# Fitting a two-helix minibinder to a nucleoid-associated protein

A surface that mixes leucines and methionines with glutamines poses a chemical problem: a binder has to cover the hydrophobic side chains without leaving the neighbouring amides short of hydrogen bonds. The nucleoid-associated protein CL917_10340, from Myxococcia, presents such a site, spread over helices and loops. The starting design is a 66-residue minibinder with two helices. Every complex described here is a model, and every binding outcome is predicted from these models rather than measured.

Target sequence: MSSPDLGKMLEQAQRMQERMASLQEELALRRYEATSGGGMASAVVTGQLRVLELRIEPGLIQDGDAAMIQDLAAAAVNAALEKAQQGVQNELAQLQQSMGLPGVPGMGGGGR

Starting design: MSEEERRRQILKRRLMRVLFRLFQTFRRLYREARRRGISRDSPEAQFYYYMKLFFGRLYREVKRLP

Predicted complex (target, then binder):
């Protein structure tokens, strides 16, 4: 095994430190959108799983079926959260690969 | 001690500092994810946790270098 090059290791570690300084901000800026009921409800969430927007078609509101409104809203939010979780997982896997980091159990399979 | 040895010690100390800060960063990210309700078993939490362990180990390995 060759001796470690401390200068090279320091450069690589500093690049990682710089990348991490922006990571939380980047994940918070990522947006994921999903719809339900063929577009009658839609939701936008962030990579940190905050709900930013919930839109309900006016026609659905005018029908006055509260149970349908509630079901479609929940479905849209849950679908958007699922996309966000998958999207964050994909981003972290890409970061892991691009920086030459060791594999993390459970990252590569997407949960399957 | 020689100039080469002095330079090597400076690089070693700087590397240890950056590695320890990376360890602290991933420890904080893990804690923050858990406070947001992210499952311990989620890919996000697992990534932060294992990176914390990786940089902690690397810090200790560099500390042992001559």
């Amino acid at each position: 095994m060759s001796s470690p090059d401390l200068g090279k290791m320091l450069e690589q570690a500093q690049r990682m430190q710089e990348r991490m300084a922006s990571l939380q901000e980047e994940l918070a800026l990522r947006r994921y959108e999903a719809t339900s009921g063929g577009g009658m409800a839609s939701a936008v969430v962030t990579g940190q799983l905050r709900v930013l927007e919930l839109r309900i078609e006016p026609g659905l509101i005018q029908d006055g079926d509260a149970a349908m409104i509630q079901d479609l809203a929940a479905a849209a939010v849950n679908a958007a959260l699922e996309k966000a979780q998958q999207g964050v997982q994909n981003e972290l896997a890409q970061l892991q690969q691009s920086m030459g980091l060791p594999g993390v159990p459970g990252m590569g399979g997407g949960g399957r | 001690m020689s100039e080469e040895e002095r330079r090597r010690q400076i690089l070693k100390r700087r590397l240890m500092r950056v590695l320890f800060r990376l360890f602290q960063t991933f420890r904080r990210l893990y804690r923050e994810a858990r406070r947001r309700g992210i499952s311990r078993d989620s890919p996000e939490a697992q990534f932060y946790y294992y990176m914390k362990l990786f940089f902690g180990r690397l810090y200790r390995e560099v500390k042992r270098l001559p």

Each candidate is made from the best design so far and compared with it. Mutated residues always belong to the binder, and the partners they touch belong to the target.

## 1. L19F/I38M

Leu19, in the binder's first helix, grazes target Ala13, while Ile38, in the connecting loop, rests against target Leu49. Mutating both is predicted to leave binding about the same, so the starting design stays. Phe19 settles against Met9 and Ala13, whereas Met38 loosens its hold on Leu49, and the two effects may cancel.

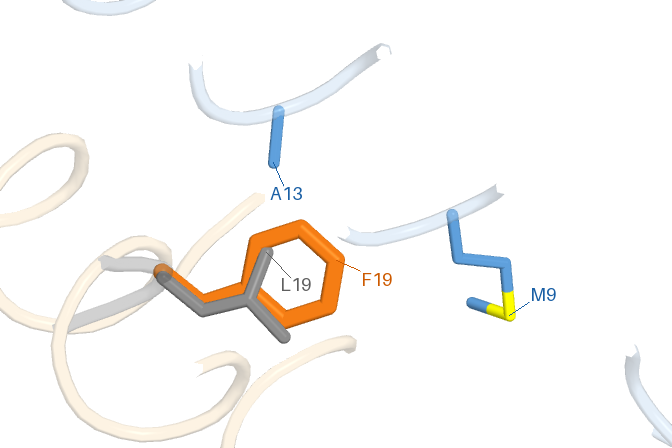
L19F beside target Met9 and Ala13, with the old side chain gray, the new one orange and target residues blue. The close-ups each come from a single predicted structure, whose polar contacts are dashed; a bond that most other predictions lack is treated as absent in the text.

## 2. L15V/L19Q

In the first helix, Leu15 lies against target Met9 and Leu10, one turn from Leu19 and its faint contact with Ala13. The pair is predicted to be harmless, but is not kept. Val15 retains both partners and adds Leu6, while Gln19 brushes Met9. Position 19 is probably peripheral enough to accept an amide.

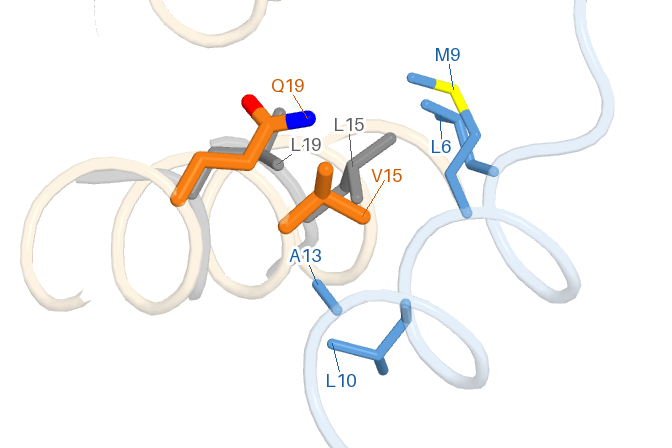
L15V/L19Q with target Leu6, Met9, Leu10 and Ala13.

## 3. L19M/R28Q

Leu19 and Arg28, both in the first helix, only just reach target Ala13 and Gln24, respectively. By the model, this candidate is about as likely to bind as the starting design, which stands. Met19 skims Met9 and Gln28 finds no lasting partner, suggesting that little was at stake.

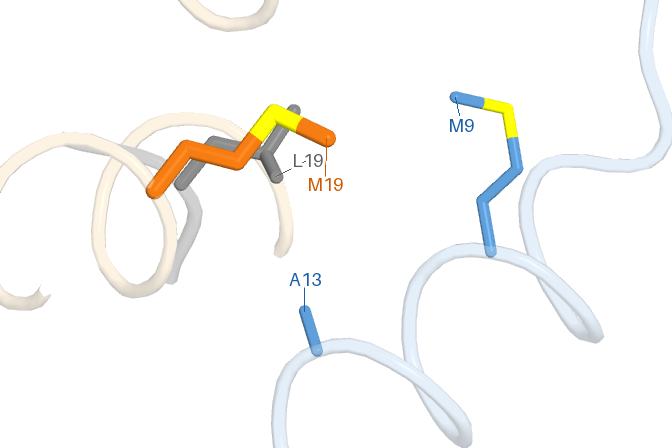
L19M near target Met9 and Ala13.

## 4. R21K/L65Y

Arg21 in the first helix lightly touches target Gln17, and Leu65 in the binder's tail leans on target Pro4. Predicted binding hardly changes, and neither mutation is retained. Lys21 preserves the charge and the light contact, and Tyr65 spans Pro4 and Leu6. Losses elsewhere, including binder Leu29 against target Gln24, may offset the added coverage.

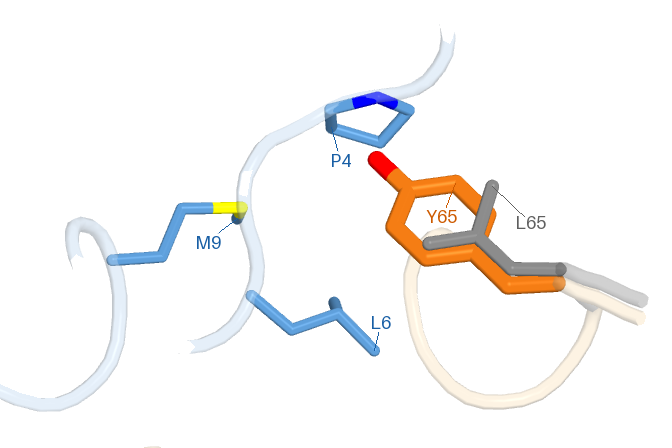
L65Y with target Pro4, Leu6 and Met9.

## 5. R14Q/F26W

Along the first helix, Arg14 lies against target Leu10, and Phe26 covers target Met16 and Met20. These mutations are predicted to destabilize the complex severely and are discarded. Gln14 still meets Leu10, but Trp26 trades Met16 for Leu95, and the second helix loses contact with target Val88 and Pro102. The larger ring may disturb the fit, although the lost charge at position 14 could also matter.

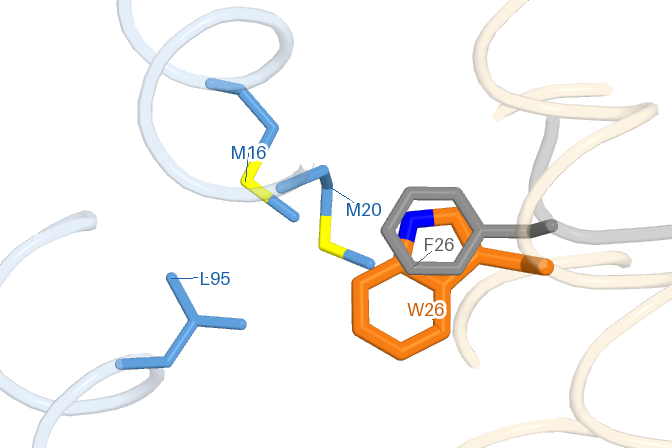
F26W among target Met16, Met20 and Leu95.

## 6. K12L/E32R

Lys12 makes only glancing contact with target Leu6, and Glu32, further along the first helix, has no stable partner. The candidate is predicted to bind more tightly and becomes the best design so far. Leu12 now nestles against Leu6, Arg32 hydrogen-bonds to target Gln24, and binder Arg8 gains a hydrogen bond to the backbone of target Met1. Added hydrophobic burial and a long hydrogen-bond donor are both plausible causes, and both mutations are carried forward.

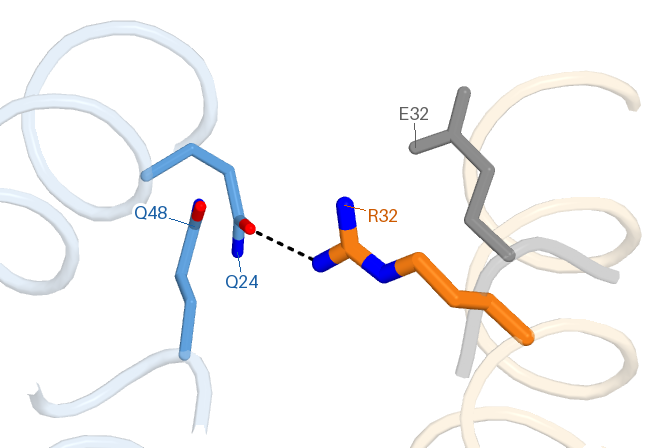
E32R with target Gln24 and Gln48.

## 7. R36W/F47Y

Arg36, late in the first helix, hydrogen-bonds to the backbone of target Gln48. Phe47, in the second, contacts target Leu92, Gln96 and Met107. Replacing them is predicted to be harmful, so both stay. Trp36 lies on Leu49, Tyr47 exchanges Met107 for Val104, and binder Arg32 loses its bond to Gln24. The cost may come from losing both hydrogen bonds together, or from placing a hydroxyl among hydrophobic neighbours.

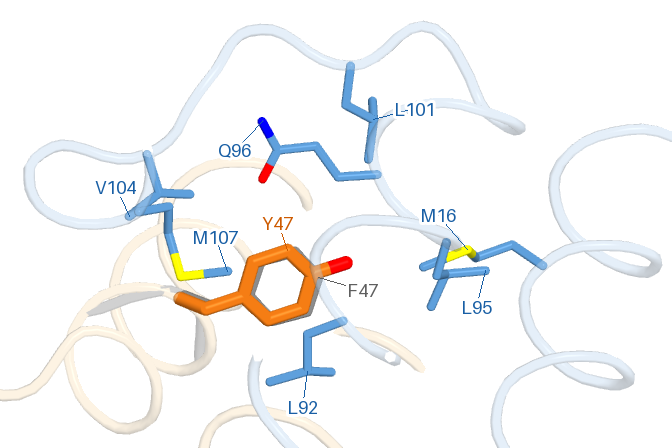
F47Y with target residues including Leu92, Gln96, Val104 and Met107.

## 8. E4F/F47L

Glu4, early in the first helix, brushes target Ser3, while Phe47 spreads across Leu92, Gln96 and Met107. The model makes this candidate far less likely to bind, and it is dropped. Phe4 finds no steady partner, and Leu47 keeps only Leu92. Leucine probably cannot cover what the flat ring did, though an exposed phenylalanine at position 4 may add to the damage.

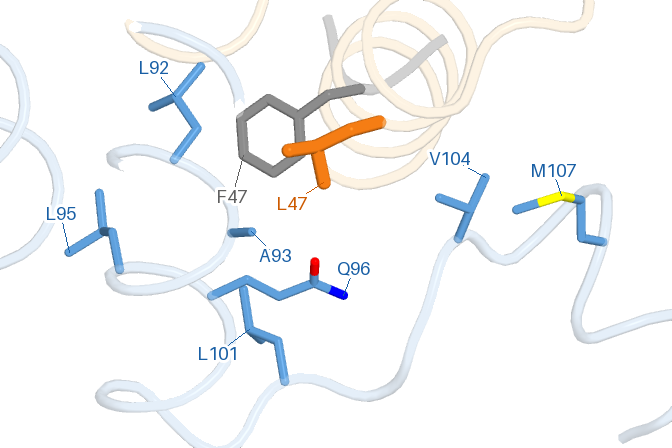
F47L with target residues including Leu92, Leu95, Gln96 and Met107.

## 9. M51Y/F54Y

These second-helix residues face a target loop, Met51 touching Leu101 and Pro102, and Phe54 touching Pro102. The two tyrosines are predicted to be harmless and are not adopted. Tyr51 adds Val104 and a hydrogen bond to the Pro102 backbone, while Tyr54 stays on Pro102. Contacts with target Met1 and Ser3 disappear, perhaps balancing the local gain.

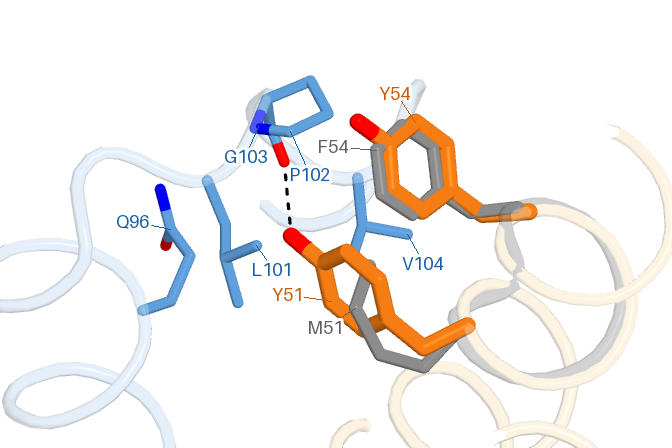
M51Y/F54Y beside target Gln96 and Leu101 through Val104.

## 10. L19V/P43V

Leu19 sits at the edge of target Ala13, and Pro43, early in the second helix, meets target Gln89, Gly106 and Met107. Together the mutations are predicted to diminish binding, and they are set aside. Val19 has no regular partner, Val43 loses Gly106, and the hydrogen bonds from binder Arg32 and Arg36 vanish. Since position 19 tolerated other substitutions, the likelier cause is the loss of proline, whose rigid ring may shape the start of the helix.

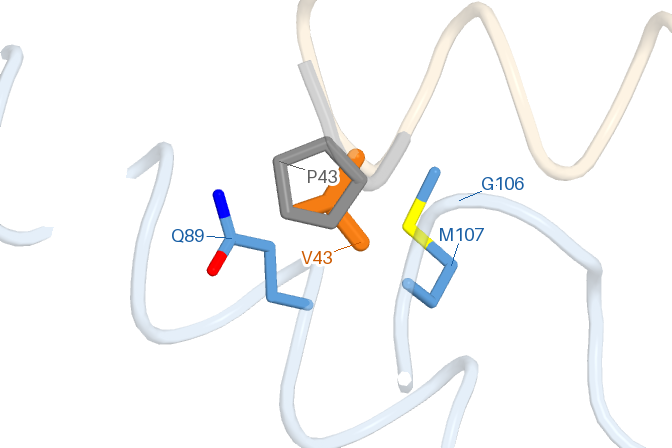
P43V with target Gln89, Gly106 and Met107.

## 11. L29M/Y50L

Leu29 in the first helix rests on target Gln24, and Tyr50 in the second covers target Val104 and Pro105. This candidate is predicted to bind more weakly and is rejected. Met29 adds Met20, but Leu50 scarcely reaches Val104 and leaves Pro105. Aromatic rings stack well against proline, so losing that pairing is a plausible explanation.

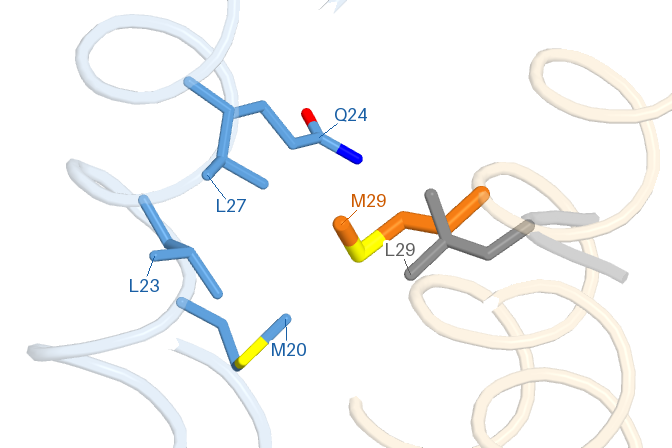
L29M with target Met20, Leu23, Gln24 and Leu27.

## 12. R14K/R36L

Arg14 contacts target Leu10, and Arg36 donates a hydrogen bond to the backbone of target Gln48. Changing both is predicted to boost binding, making this the best design so far. Lys14 stays on Leu10, and Leu36 only grazes Gln48. Binder Arg32 leaves Gln24 to bond with Gln48, including its backbone. One arginine may serve this loop better than two neighbouring positive charges, but neither mutation is tested alone, and both are carried forward.

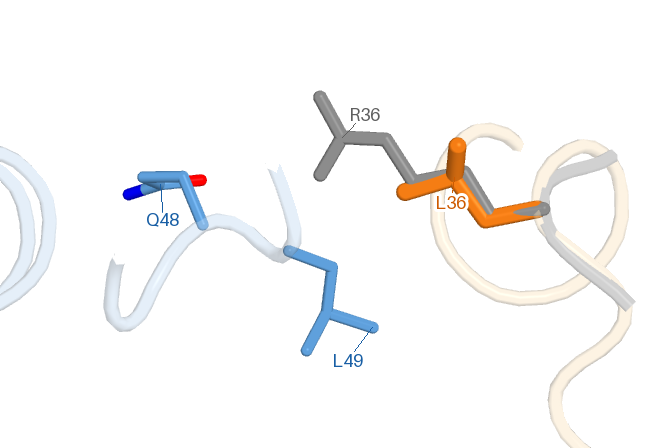
R36L beside target Gln48 and Leu49.

## 13. F54Y/F55Y

In the second helix, Phe54 now lacks a steady partner, while Phe55 touches target Met16. Adding a hydroxyl to each ring is predicted to be neutral, and the phenylalanines remain. Tyr54 is likewise unengaged and Tyr55 keeps Met16, so both hydroxyls probably find room.

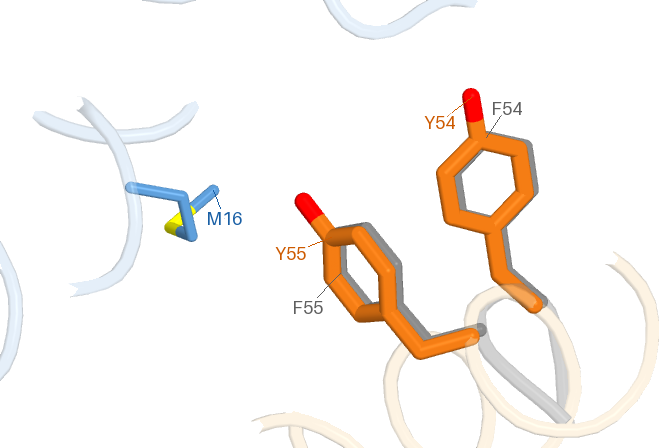
F54Y/F55Y with target Met16.

## 14. L19F/F54Y

Leu19 still just reaches target Ala13, and Phe54 has no consistent contact. The predicted stability of the complex is essentially unchanged, so neither mutation is kept. Phe19 again covers Met9 and Ala13, and Tyr54 reaches Pro102. However, binder Leu22 loses Ala13 and binder Leu58 loses Met9, suggesting that the ring at 19 mostly takes over surface already covered.

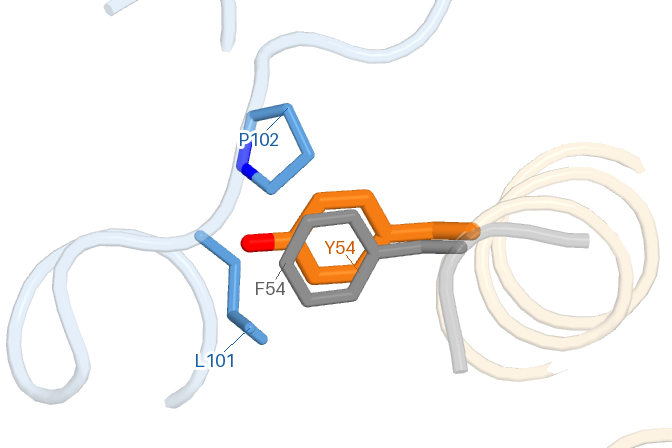
F54Y near target Leu101 and Pro102.

## 15. L11I/L36T

Leu11 fits against target Ser3, Leu6 and Gly7, while Leu36, at the far end of the same helix, skims Gln48. The pair is predicted to destabilize the complex and goes no further. Ile11 shifts to Leu6 and Leu10, Thr36 brushes Leu49, and binder Ile38 and Tyr50 lose Leu49 and Pro105, respectively. Both new side chains branch at the beta carbon, which may suit this helix less well than leucine.

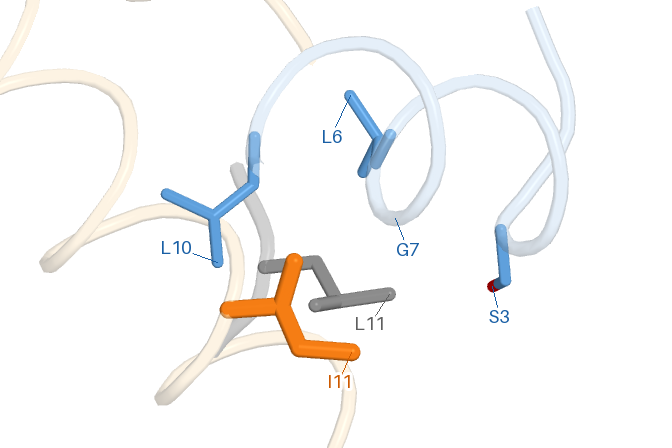
L11I with target Ser3, Leu6, Gly7 and Leu10.

## 16. R32E/P43K

Arg32 hydrogen-bonds to target Gln48, and Pro43 sits against target Gln89 and Met107. By the model, the resulting candidate is less likely to bind, and it is not retained. Glu32, whose carboxylate cannot donate those bonds, disengages, and Lys43 keeps only a faint touch on Met107. Either loss could account for the result.

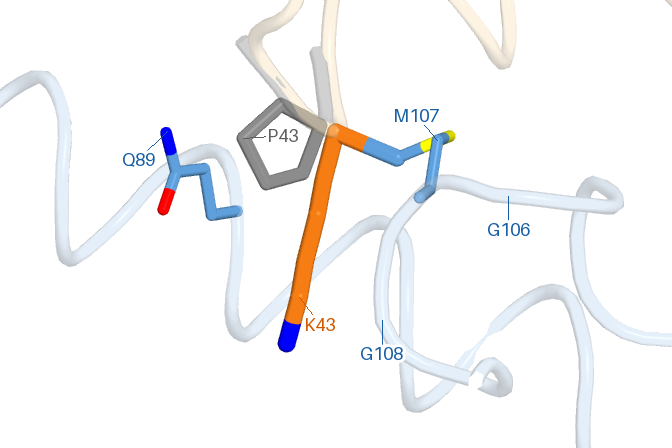
P43K with target Gln89, Gly106, Met107 and Gly108.

## 17. L22Q/L29E

Leu22, in the middle of the first helix, contacts target Ala13, Met16 and Gln17, and Leu29 meets Gln24 two turns later. The mutations are predicted to be very harmful and are discarded. The model cannot place this binder reliably, so no new contacts can be described. An amide and a charge probably break up the hydrophobic face of the helix.

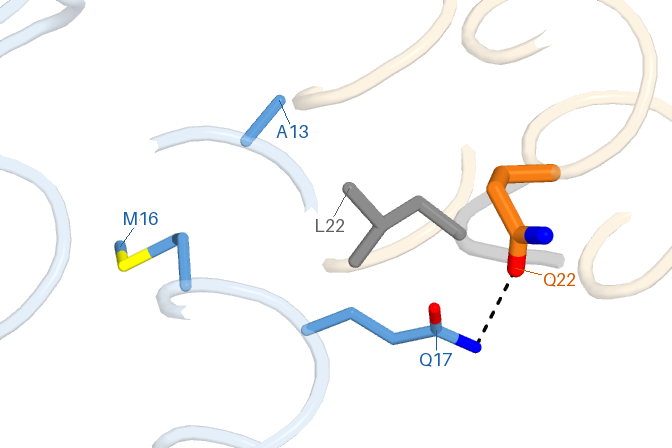
L22Q with target Ala13, Met16 and Gln17.

## 18. L15M/Y50V

Leu15 touches target Met9 and Leu10, and Tyr50 lies against target Pro105. Predicted binding is much weaker, so the best design so far stands. Met15 keeps both partners, whereas Val50 moves to Val104 and binder Pro43 loses Gln89. As in candidate 11, removing the ring at position 50 gives up Pro105, making this the more probable cause, though not an isolated one.

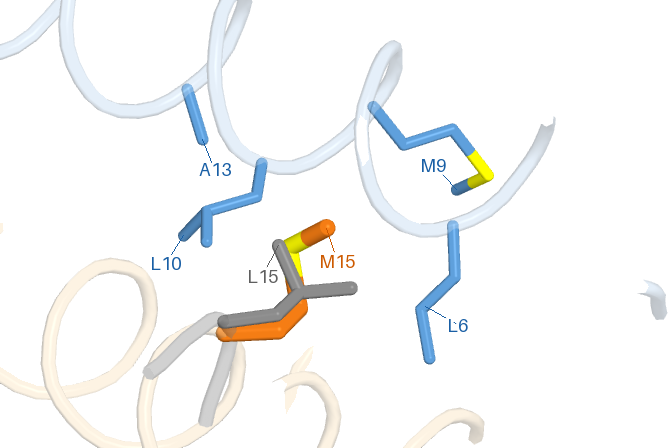
L15M with target Leu6, Met9, Leu10 and Ala13.

## 19. K14V/F26Y

Lys14 runs alongside target Leu10, and Phe26 rests on target Met16 and Met20. This pair is predicted to diminish binding sharply and is rejected. No trustworthy arrangement of the complex emerges, so contacts cannot explain the result. A hydroxyl may be costly to bury between methionines, but, as in candidate 5, position 14 also loses its positive charge.

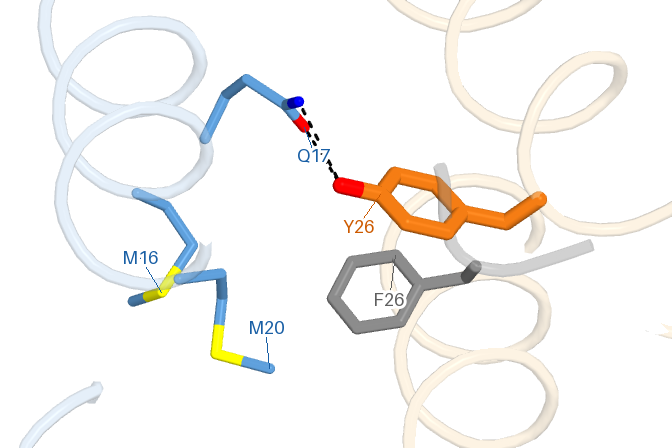
F26Y with target Met16, Gln17 and Met20.

## What the target asks of a binder

The best design overall is candidate 12, which carries K12L/R14K/E32R/R36L. It is predicted to bind more tightly than the starting design, and its interface is modelled with confidence.

Final design: MSEEERRRQILLRKLMRVLFRLFQTFRRLYRRARRLGISRDSPEAQFYYYMKLFFGRLYREVKRLP

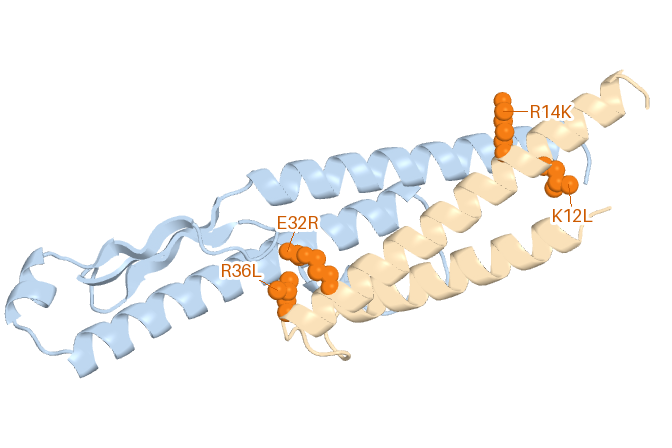
The final complex, with the target pale blue, the binder pale orange and the side chains that differ from the start as orange spheres.

The predictions favor a continuous hydrophobic face on the binder's first helix. Leu11, Leu12, Leu15, Val18, Leu22, Phe26 and Leu29 follow the target from Ser3 to Gln24, with Lys14 alongside target Leu10. Further on, they favor a long hydrogen-bond donor, Arg32, for target Gln48, with leucine at binder position 36 and Ile38 against target Leu49. On the second helix, the preferred residues are Pro43 against target Gln89 and Met107, Phe47 against target Leu92, Leu95 and Gln96, and Tyr50 against target Pro105.

Because all mutations come in pairs, the warnings for single positions are inferences. The largest predicted losses accompany polar residues at binder positions 22 and 29, leucine at 47, valine at 50, and a larger or hydroxylated ring at 26 combined with an uncharged residue at 14. Replacing Pro43, or introducing beta branching at 11 and 36, also appears unfavorable. Positions 19, 21, 28, 51, 54, 55 and 65 accept some variation, but extra contacts there bring no predicted gain. The model favors keeping the central leucines and aromatic rings intact while adding hydrophobic contact and hydrogen bonding at their edges.